Researcher: The target is a DUF1488 family protein from an unclassified Burkholderia, possibly just one domain of it. The binder is a nanobody, numbered sequentially along its chain.

Target sequence: MDRSSLVWAGVPHSSDGVVFQIQVGRGLQRFHIPRSILERAFDLERLASDARQIECFYEHLAPILAVARKARSIAKADTVSLKVADFVRTGSAWTGQDSWVVTR

Starting nanobody: QVQLVESGGGLVQAGGSLRLSCAASGFTFSSAVMHWYRQAPGKEREWVAAIIIISGSTHYADSVKGRFTISRDNAKNTVYLQMNSLKPEDTAVYYCNVQKDIRSLSGDGYWGQGTQVTVSA

In silico complex, binder last:
């Protein structure tokens, strides 16, 4: 993880994944990683609690932040929602978890 | 009223160790996520470690993984940062931060006043 990265993370009232903010240079950018991505990309169990969602987010923080930075360079939005395809394009090898194969 | 009081900072030689404490009050400790951040002179504040109090799950920035350990003492409402194999690059003011509720999207959290850690070459 670089030194100008995660500022905060939280689970929205909808319980749909994690909303987080990162520092990019001098700016701040807010992101949303949907529950479906945590389930499909990072083995989060179905119907996981909010606590489990935030744990899963932190467990996989490095690949999530890498994808978020790339998505920011493409999108113009107050909150950038990450998509499953964003993780397929970066490859599960970034996580160091060779067993992760969501695209298959 | 949320209060976070950091302590344990100081001057230490490279390769040395230091243990920071963050005593917390004014919120339900068990439902919180506690963090350590640091800010070196002329640099932006960076995240160092987090502990999800209810589960005890711990998470670290790559730059400190294997050297730093975040832990808790629920009886004392206190979080610790054990810093081993310290490097001059670890020199910073270290801040404790709490997010009282993982469902808060305010992004504010609550911050301590910080404790200085200086690692001499």
């Amino acid at each position: 993880m670089d030194r100008s990265s995660l500022v905060w993370a939280g689970v929205p009232h909808s319980s749909d994944g994690v909303v987080f903010q990162i520092q990019v240079g001098r700016g701040l950018q807010r992101f949303h990683i949907p529950r479906s991505i945590l389930e499909r990309a990072f083995d989060l169990e179905r119907l996981a609690s909010d606590a489990r969602q935030i744990e899963c987010f932190y467990e996989h923080l490095a690949p999530i932040l890498a994808v978020a930075r790339k998505a920011r360079s493409i999108a113009k939005a107050d909150t950038v929602s990450l998509k499953v395809a964003d993780f397929v394009r970066t490859g599960s090898a970034w996580t160091g978890q060779d067993s992760w194969v969501v695209t298959r | 009223q949320v209060q976070l009081v950091e302590s344990g900072g100081g001057l230490v030689q490279a390769g040395g160790s230091l243990r920071l404490s963050c005593a917390a009050s004014g919120f339900t400790f068990s439902s919180a996520v506690m963090h350590w951040y640091r800010q070196a002179p002329g640099k932006e504040r960076e995240w160092v470690a987090a502990i999800i109090i209810i589960s005890g799950s711990t998470h670290y920035a790559d730059s400190v993984k294997g050297r730093f350990t975040i832990s808790r003492d629920n009886a004392k409402n206190t979080v610790y940062l054990q810093m081993n194999s310290l490097k001059p690059e670890d020199t910073a003011v270290y801040y404790c931060n709490v997010q009282k509720d993982i469902r808060s999207l305010s992004g504010d959290g609550y911050w301590g006043q910080g404790t200085q850690v200086t690692v001499s070459a």

Where is the site?

Modeller: It spans the target's strand and loop from S5 to H13, nearby V19 and Q23, and a helical face between D50 and L61. The structures are computed, and every change in binding reflects how a prediction model rates the interface, with nothing measured.

Researcher: What happens with V33I in CDR1 and I102P in CDR3?

Modeller: The pair is predicted to impair binding. Originally, V33 only grazes target Y58, while I102 packs against target D50, A51 and I54 and shares a backbone hydrogen bond with target V11. The mutant has no reliable pose, so its contacts are unknown.

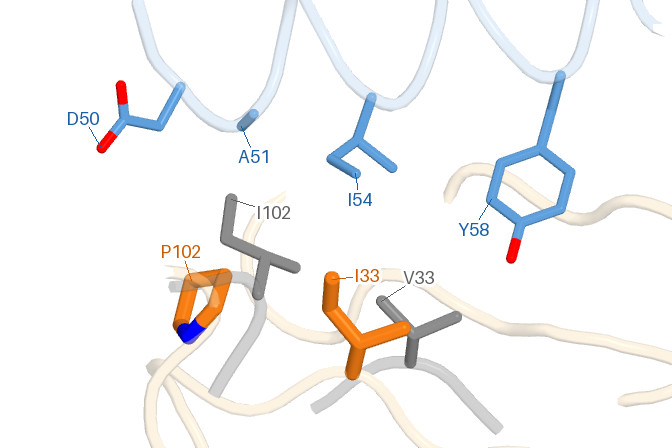
V33I and I102P near target D50, A51, I54 and Y58, with old side chains gray, new ones orange and target residues blue. Each close-up shows one of several predicted models, with close polar atoms joined by dashes; only those that persist from model to model count as bonds in the text.

Researcher: And I102P alone?

Modeller: It also underperforms in silico, again without a dependable pose. Proline restricts the backbone and lacks an amide hydrogen, so it probably suits neither the pairing with target V11 nor the space that isoleucine fills.

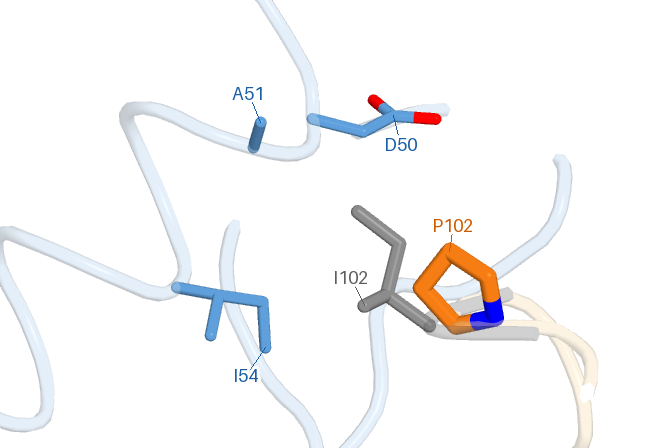
I102P beside target D50, A51 and I54.

Researcher: How about H59A in CDR2, with I102N and R103V?

Modeller: The calculation strongly disfavors them. They replace H59, which lies against target Y58 and E59, the hydrophobic I102, and R103, which forms a salt bridge to target D50 and hydrogen bonds to target H13's backbone. No trustworthy pose emerges, and the blame can't be divided.

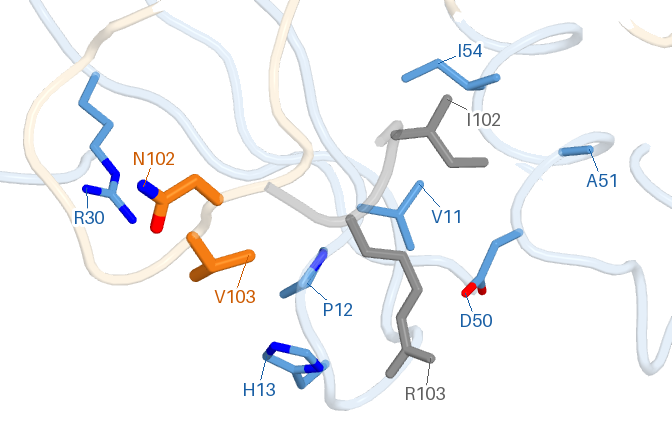
I102N and R103V laid onto the earlier pose, near target V11, H13, D50 and I54.

Researcher: What does G107Y do in CDR3?

Modeller: Predicted binding is essentially unchanged. Glycine brushes target W8, whereas tyrosine packs against target V7 and W8, and binder H59 gains contact with target E55. The added contact brings no evident benefit, so the starting design remains the current lead.

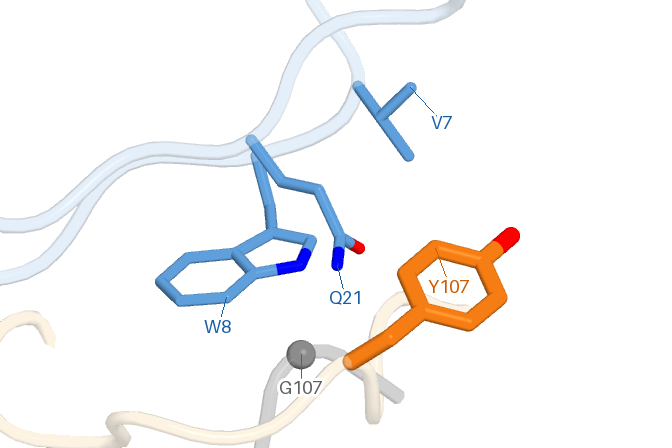
G107Y beside target V7, W8 and Q21.

Researcher: Suppose CDR3 takes I102W, R103E and L105P together.

Modeller: That is a much poorer predicted binder, with no reliable pose. L105 originally nestles among target W8, G10, P12 and V19. Proline might lose that fit, tryptophan might crowd position 102, and glutamate might repel target D50, but none is isolated here.

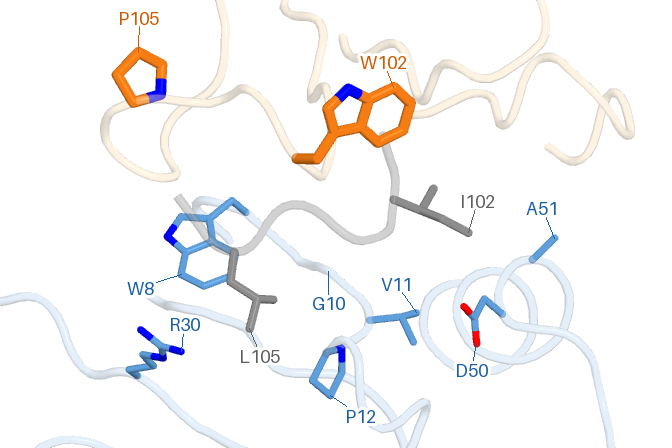
I102W and L105P laid onto the earlier pose, near target W8, G10, P12 and D50.

Researcher: What about I52A in CDR2?

Modeller: It is disfavored by the calculation. I52 rests against target I54 and E55, and alanine is probably too short to cover that stretch of helix, though the mutant's pose is too uncertain to show it.

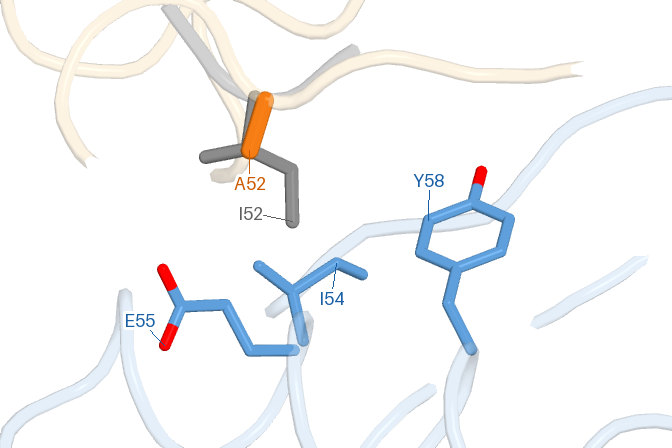
I52A facing target I54, E55 and Y58.

Researcher: And I102E?

Modeller: It underperforms in silico and has no settled pose. A carboxylate would replace hydrocarbon beside target A51, I54 and the acidic D50, plausibly a mismatch in both polarity and charge.

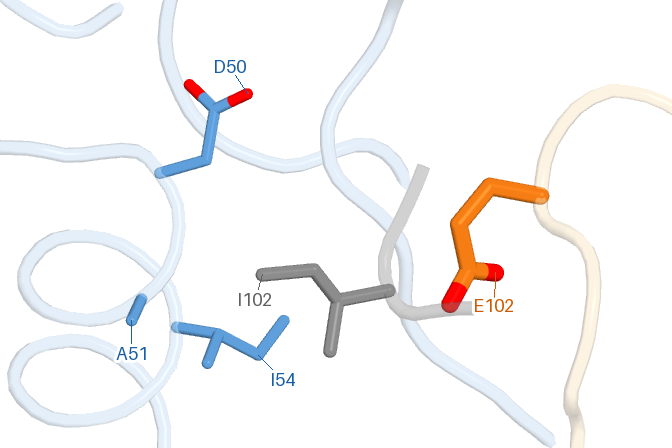
I102E laid onto the earlier pose, beside target D50, A51 and I54.

Researcher: How do S57E in CDR2 and R103L fare?

Modeller: Together they are predicted to impair binding. S57 lies against target E55, where another acid could be repelled, and leucine cannot reproduce R103's polar interaction with target D50. Either could matter, and there is no credible pose to consult.

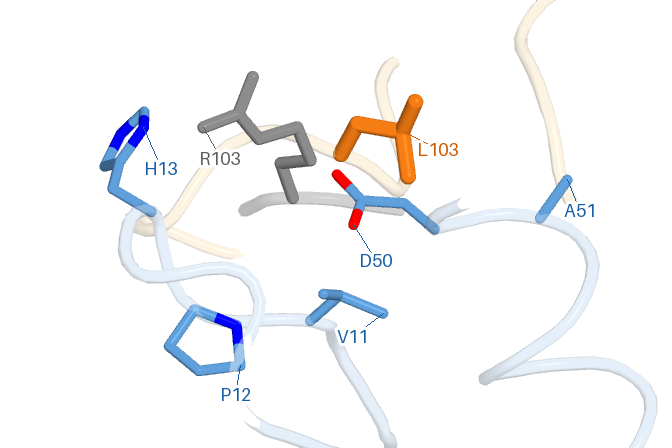
R103L laid onto the earlier pose, near target V11, H13 and D50.

Researcher: What about R103H?

Modeller: It is predicted to improve binding and becomes the current lead. Arginine's salt bridge and its bond to target H13's backbone go, but histidine hydrogen bonds to target D50 and packs against target V11 and H13. A compact polar ring seems to suit this spot better than a long, flexible cation.

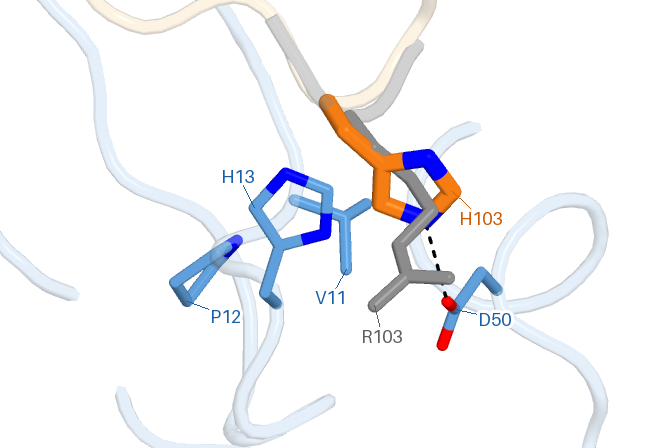
R103H among target V11, P12, H13 and D50.

Researcher: From there, what if H103R is combined with L105P?

Modeller: The calculation disfavors that mutant. Arginine now only skims target V11, P12 and D50. Proline keeps target W8 but loses leucine's packing on target G10, P12 and V19, along with a backbone hydrogen bond to target R30. The reversal alone would be expected to hurt, so proline's share is unclear.

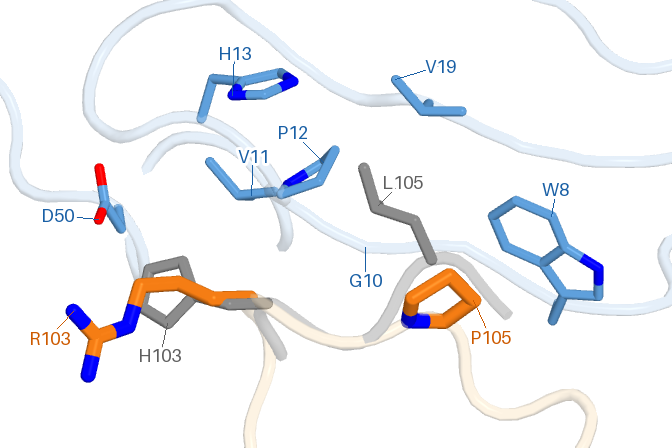
H103R and L105P near target W8, P12, H13, V19 and D50.

Researcher: How does V33I do with I52M?

Modeller: This mutant outperforms the current lead in silico, and both mutations are carried forward. I33 reaches target I54, while M52 retains the packing on target I54 and E55. Binder S57 gains a hydrogen bond to target E55, and binder A50 loses target Y58. Fuller hydrophobic coverage of the helix may explain it, though neither mutation earns separate credit.

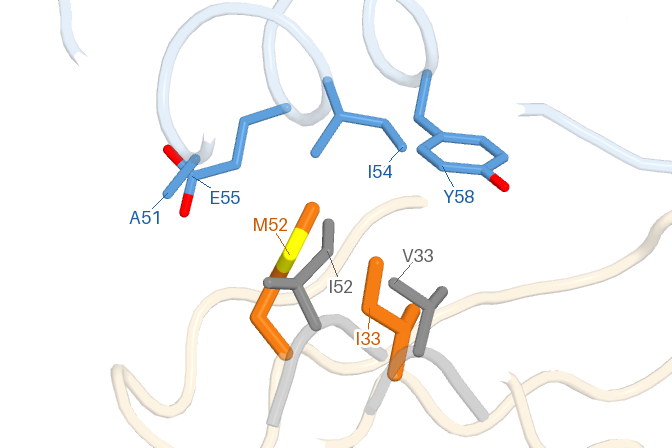
V33I and I52M facing target A51, I54, E55 and Y58.

Researcher: And I33V with I102V?

Modeller: Predicted binding is greatly impaired. V33 has no lasting target contact. V102 keeps the backbone bond to target V11 and packing on target I54, but loses target D50. Although M52 picks up target A51, removing a carbon at each position apparently leaves the interface underfilled.

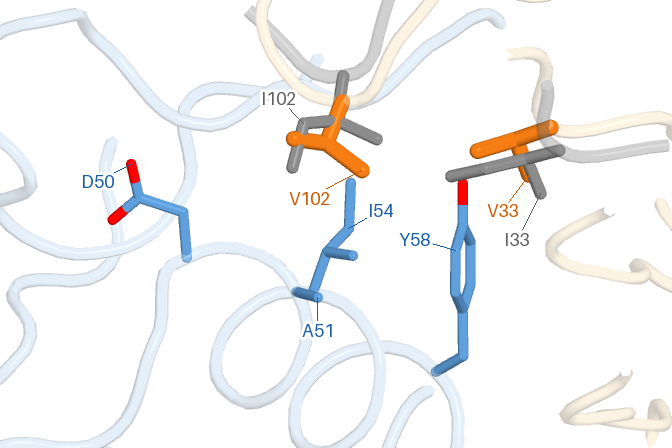
I33V and I102V near target D50, A51, I54 and Y58.

Researcher: What comes of I53S and H59A in CDR2, plus S104D in CDR3?

Modeller: The calculation favors the trio, making it the current lead. I53 had no steady contact, whereas S53 hydrogen bonds to target E55 through both backbone and side chain. A59 gives up histidine's packing on target Y58 and E59, only grazing the tyrosine, and D104 loses serine's faint contact with target A9 and G10.

Nearby, I33 moves from target I54 to E55 and Y58, and binder I54 meets target A51. Binder W47 loses target Y58, and S57 loses its bond to target E55. The new serine bonds are a plausible source of the gain, but the three mutations aren't separated.

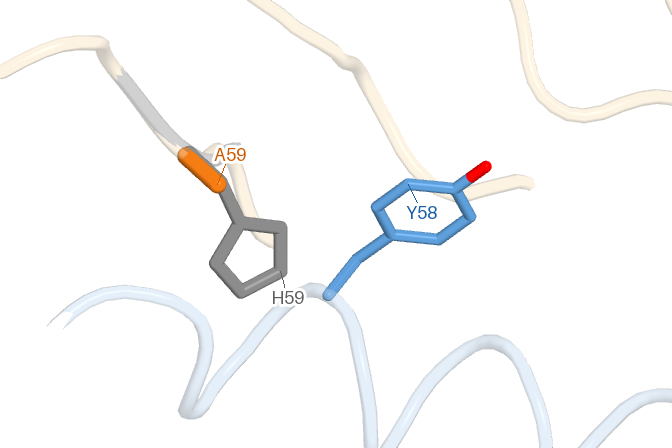
H59A beside target Y58, with the old binder laid onto the new pose.

Researcher: What about S55Q, also in CDR2?

Modeller: It is a poorer predicted binder. S55 hydrogen bonds to target E55 and E59, while glutamine scarcely reaches the former. S53 also loses a bond to target E55, and I33 its packing there, although A59 gains packing on target Y58. A short hydroxyl side chain seems to hold this loop close to the acids.

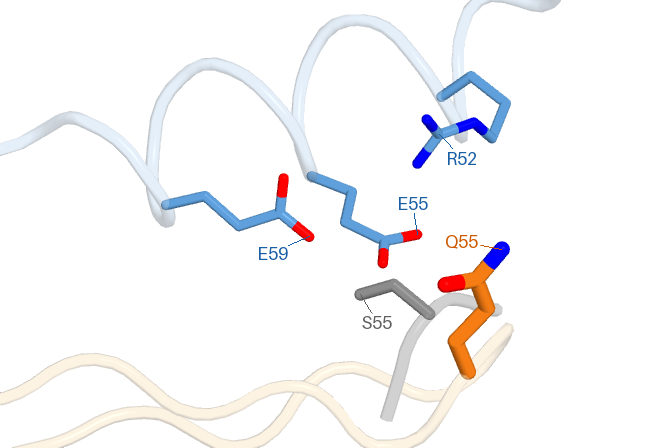
S55Q near target R52, E55 and E59.

Researcher: And I33N, M52Y and G107L together?

Modeller: They underperform badly in silico, and the pose shifts. I33 and M52 both covered target E55 and Y58. Now N33 just brushes target Y58, Y52 packs and hydrogen bonds at target L6 and V7, and L107 lies on target W8. Binder H35 moves from helix to strand, while framework Y37 and E44 lose target V7 and Q23, respectively. The new strand contacts apparently don't make up for those lost.

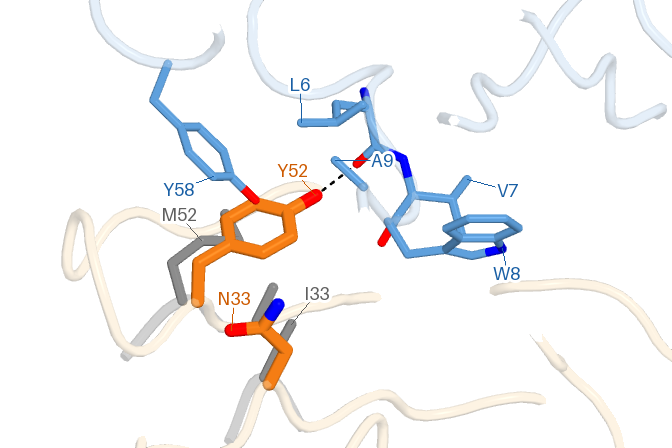
I33N and M52Y near target L6, V7, W8 and Y58, with the old binder laid onto the new pose.

Researcher: What does H103D do?

Modeller: It is strongly disfavored by the calculation. Aspartate keeps contact with target H13 but loses histidine's packing on target V11 and D50, and the hydrogen bond to D50. Charge repulsion and the missing ring are both likely causes.

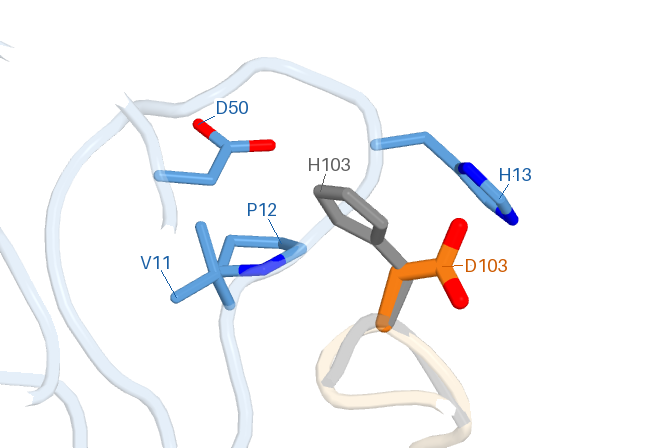
H103D among target V11, P12, H13 and D50.

Researcher: And S57Y alongside H103D?

Modeller: That too is a far poorer predicted binder, with a different pose. S57's hydrogen bond to target E59 disappears, and tyrosine only skims target R3 and L6 to W8. D103 contacts target P12 and hydrogen bonds to target H13, away from D50. Since H103D is so costly alone, tyrosine's own effect is uncertain.

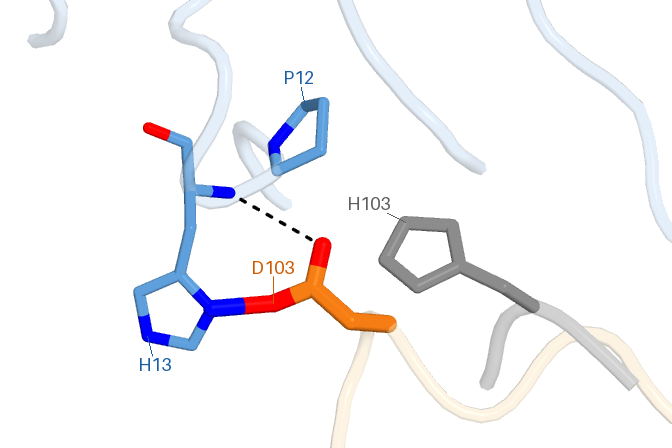
H103D beside target P12 and H13, with the old binder laid onto the new pose.

Researcher: How about M52V, S53N and G107R?

Modeller: They are predicted to impair binding sharply. V52 loses target E55 and hardly meets target Y58, N53 loses serine's bonds to target E55, and R107 packs on target W8. I33 slips from target E55 to I54, and binder I54 leaves target A51 and R52. Binder A50 and A59 gain target Y58, but the looser hold around target E55 probably outweighs that.

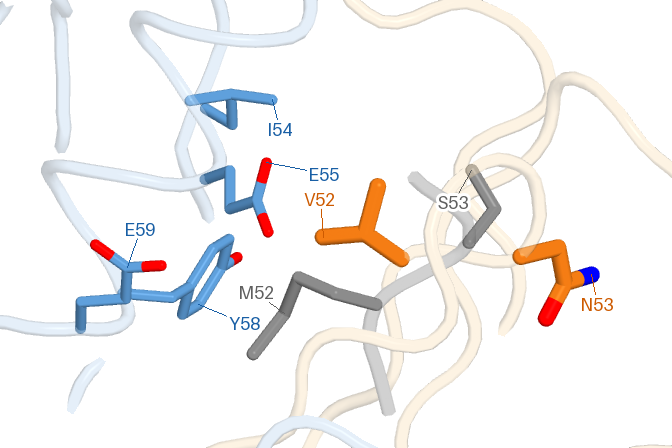
M52V and S53N facing target I54, E55, Y58 and E59.

Researcher: Which design is best overall, and what does this target want?

Modeller: The best carries V33I, I52M, I53S, H59A, R103H and S104D. It is a far better predicted binder than the start, with a confidently modelled interface.

Final nanobody: QVQLVESGGGLVQAGGSLRLSCAASGFTFSSAIMHWYRQAPGKEREWVAAIMSISGSTAYADSVKGRFTISRDNAKNTVYLQMNSLKPEDTAVYYCNVQKDIHDLSGDGYWGQGTQVTVSA

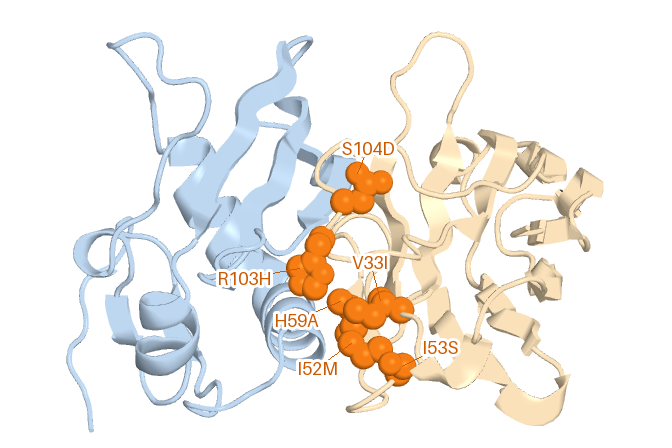
The whole final complex, with the target pale blue, the binder pale orange and side chains that differ from the start as orange spheres.

Modeller: In CDR3, the predictions favor isoleucine at 102, paired with target V11's backbone and packed against the helix, and histidine at 103, bonding to target D50. L105 fills the patch around target W8 and P12. Along the helix, they favor sizeable aliphatic side chains at 33 and 52 over target E55 and Y58, and small serines at 53, 55 and 57 bonding to target E55 and E59. Several of these preferences rest on combined mutations. Binder H35, Y37, E44, W47, I54 and Q99 also make contact but are never varied.

The predictions argue against acids at 102 or 103 near target D50, proline at 102, shrinking position 52 and lengthening S55. Extra bulk against target W8 from position 107 shows no predicted benefit.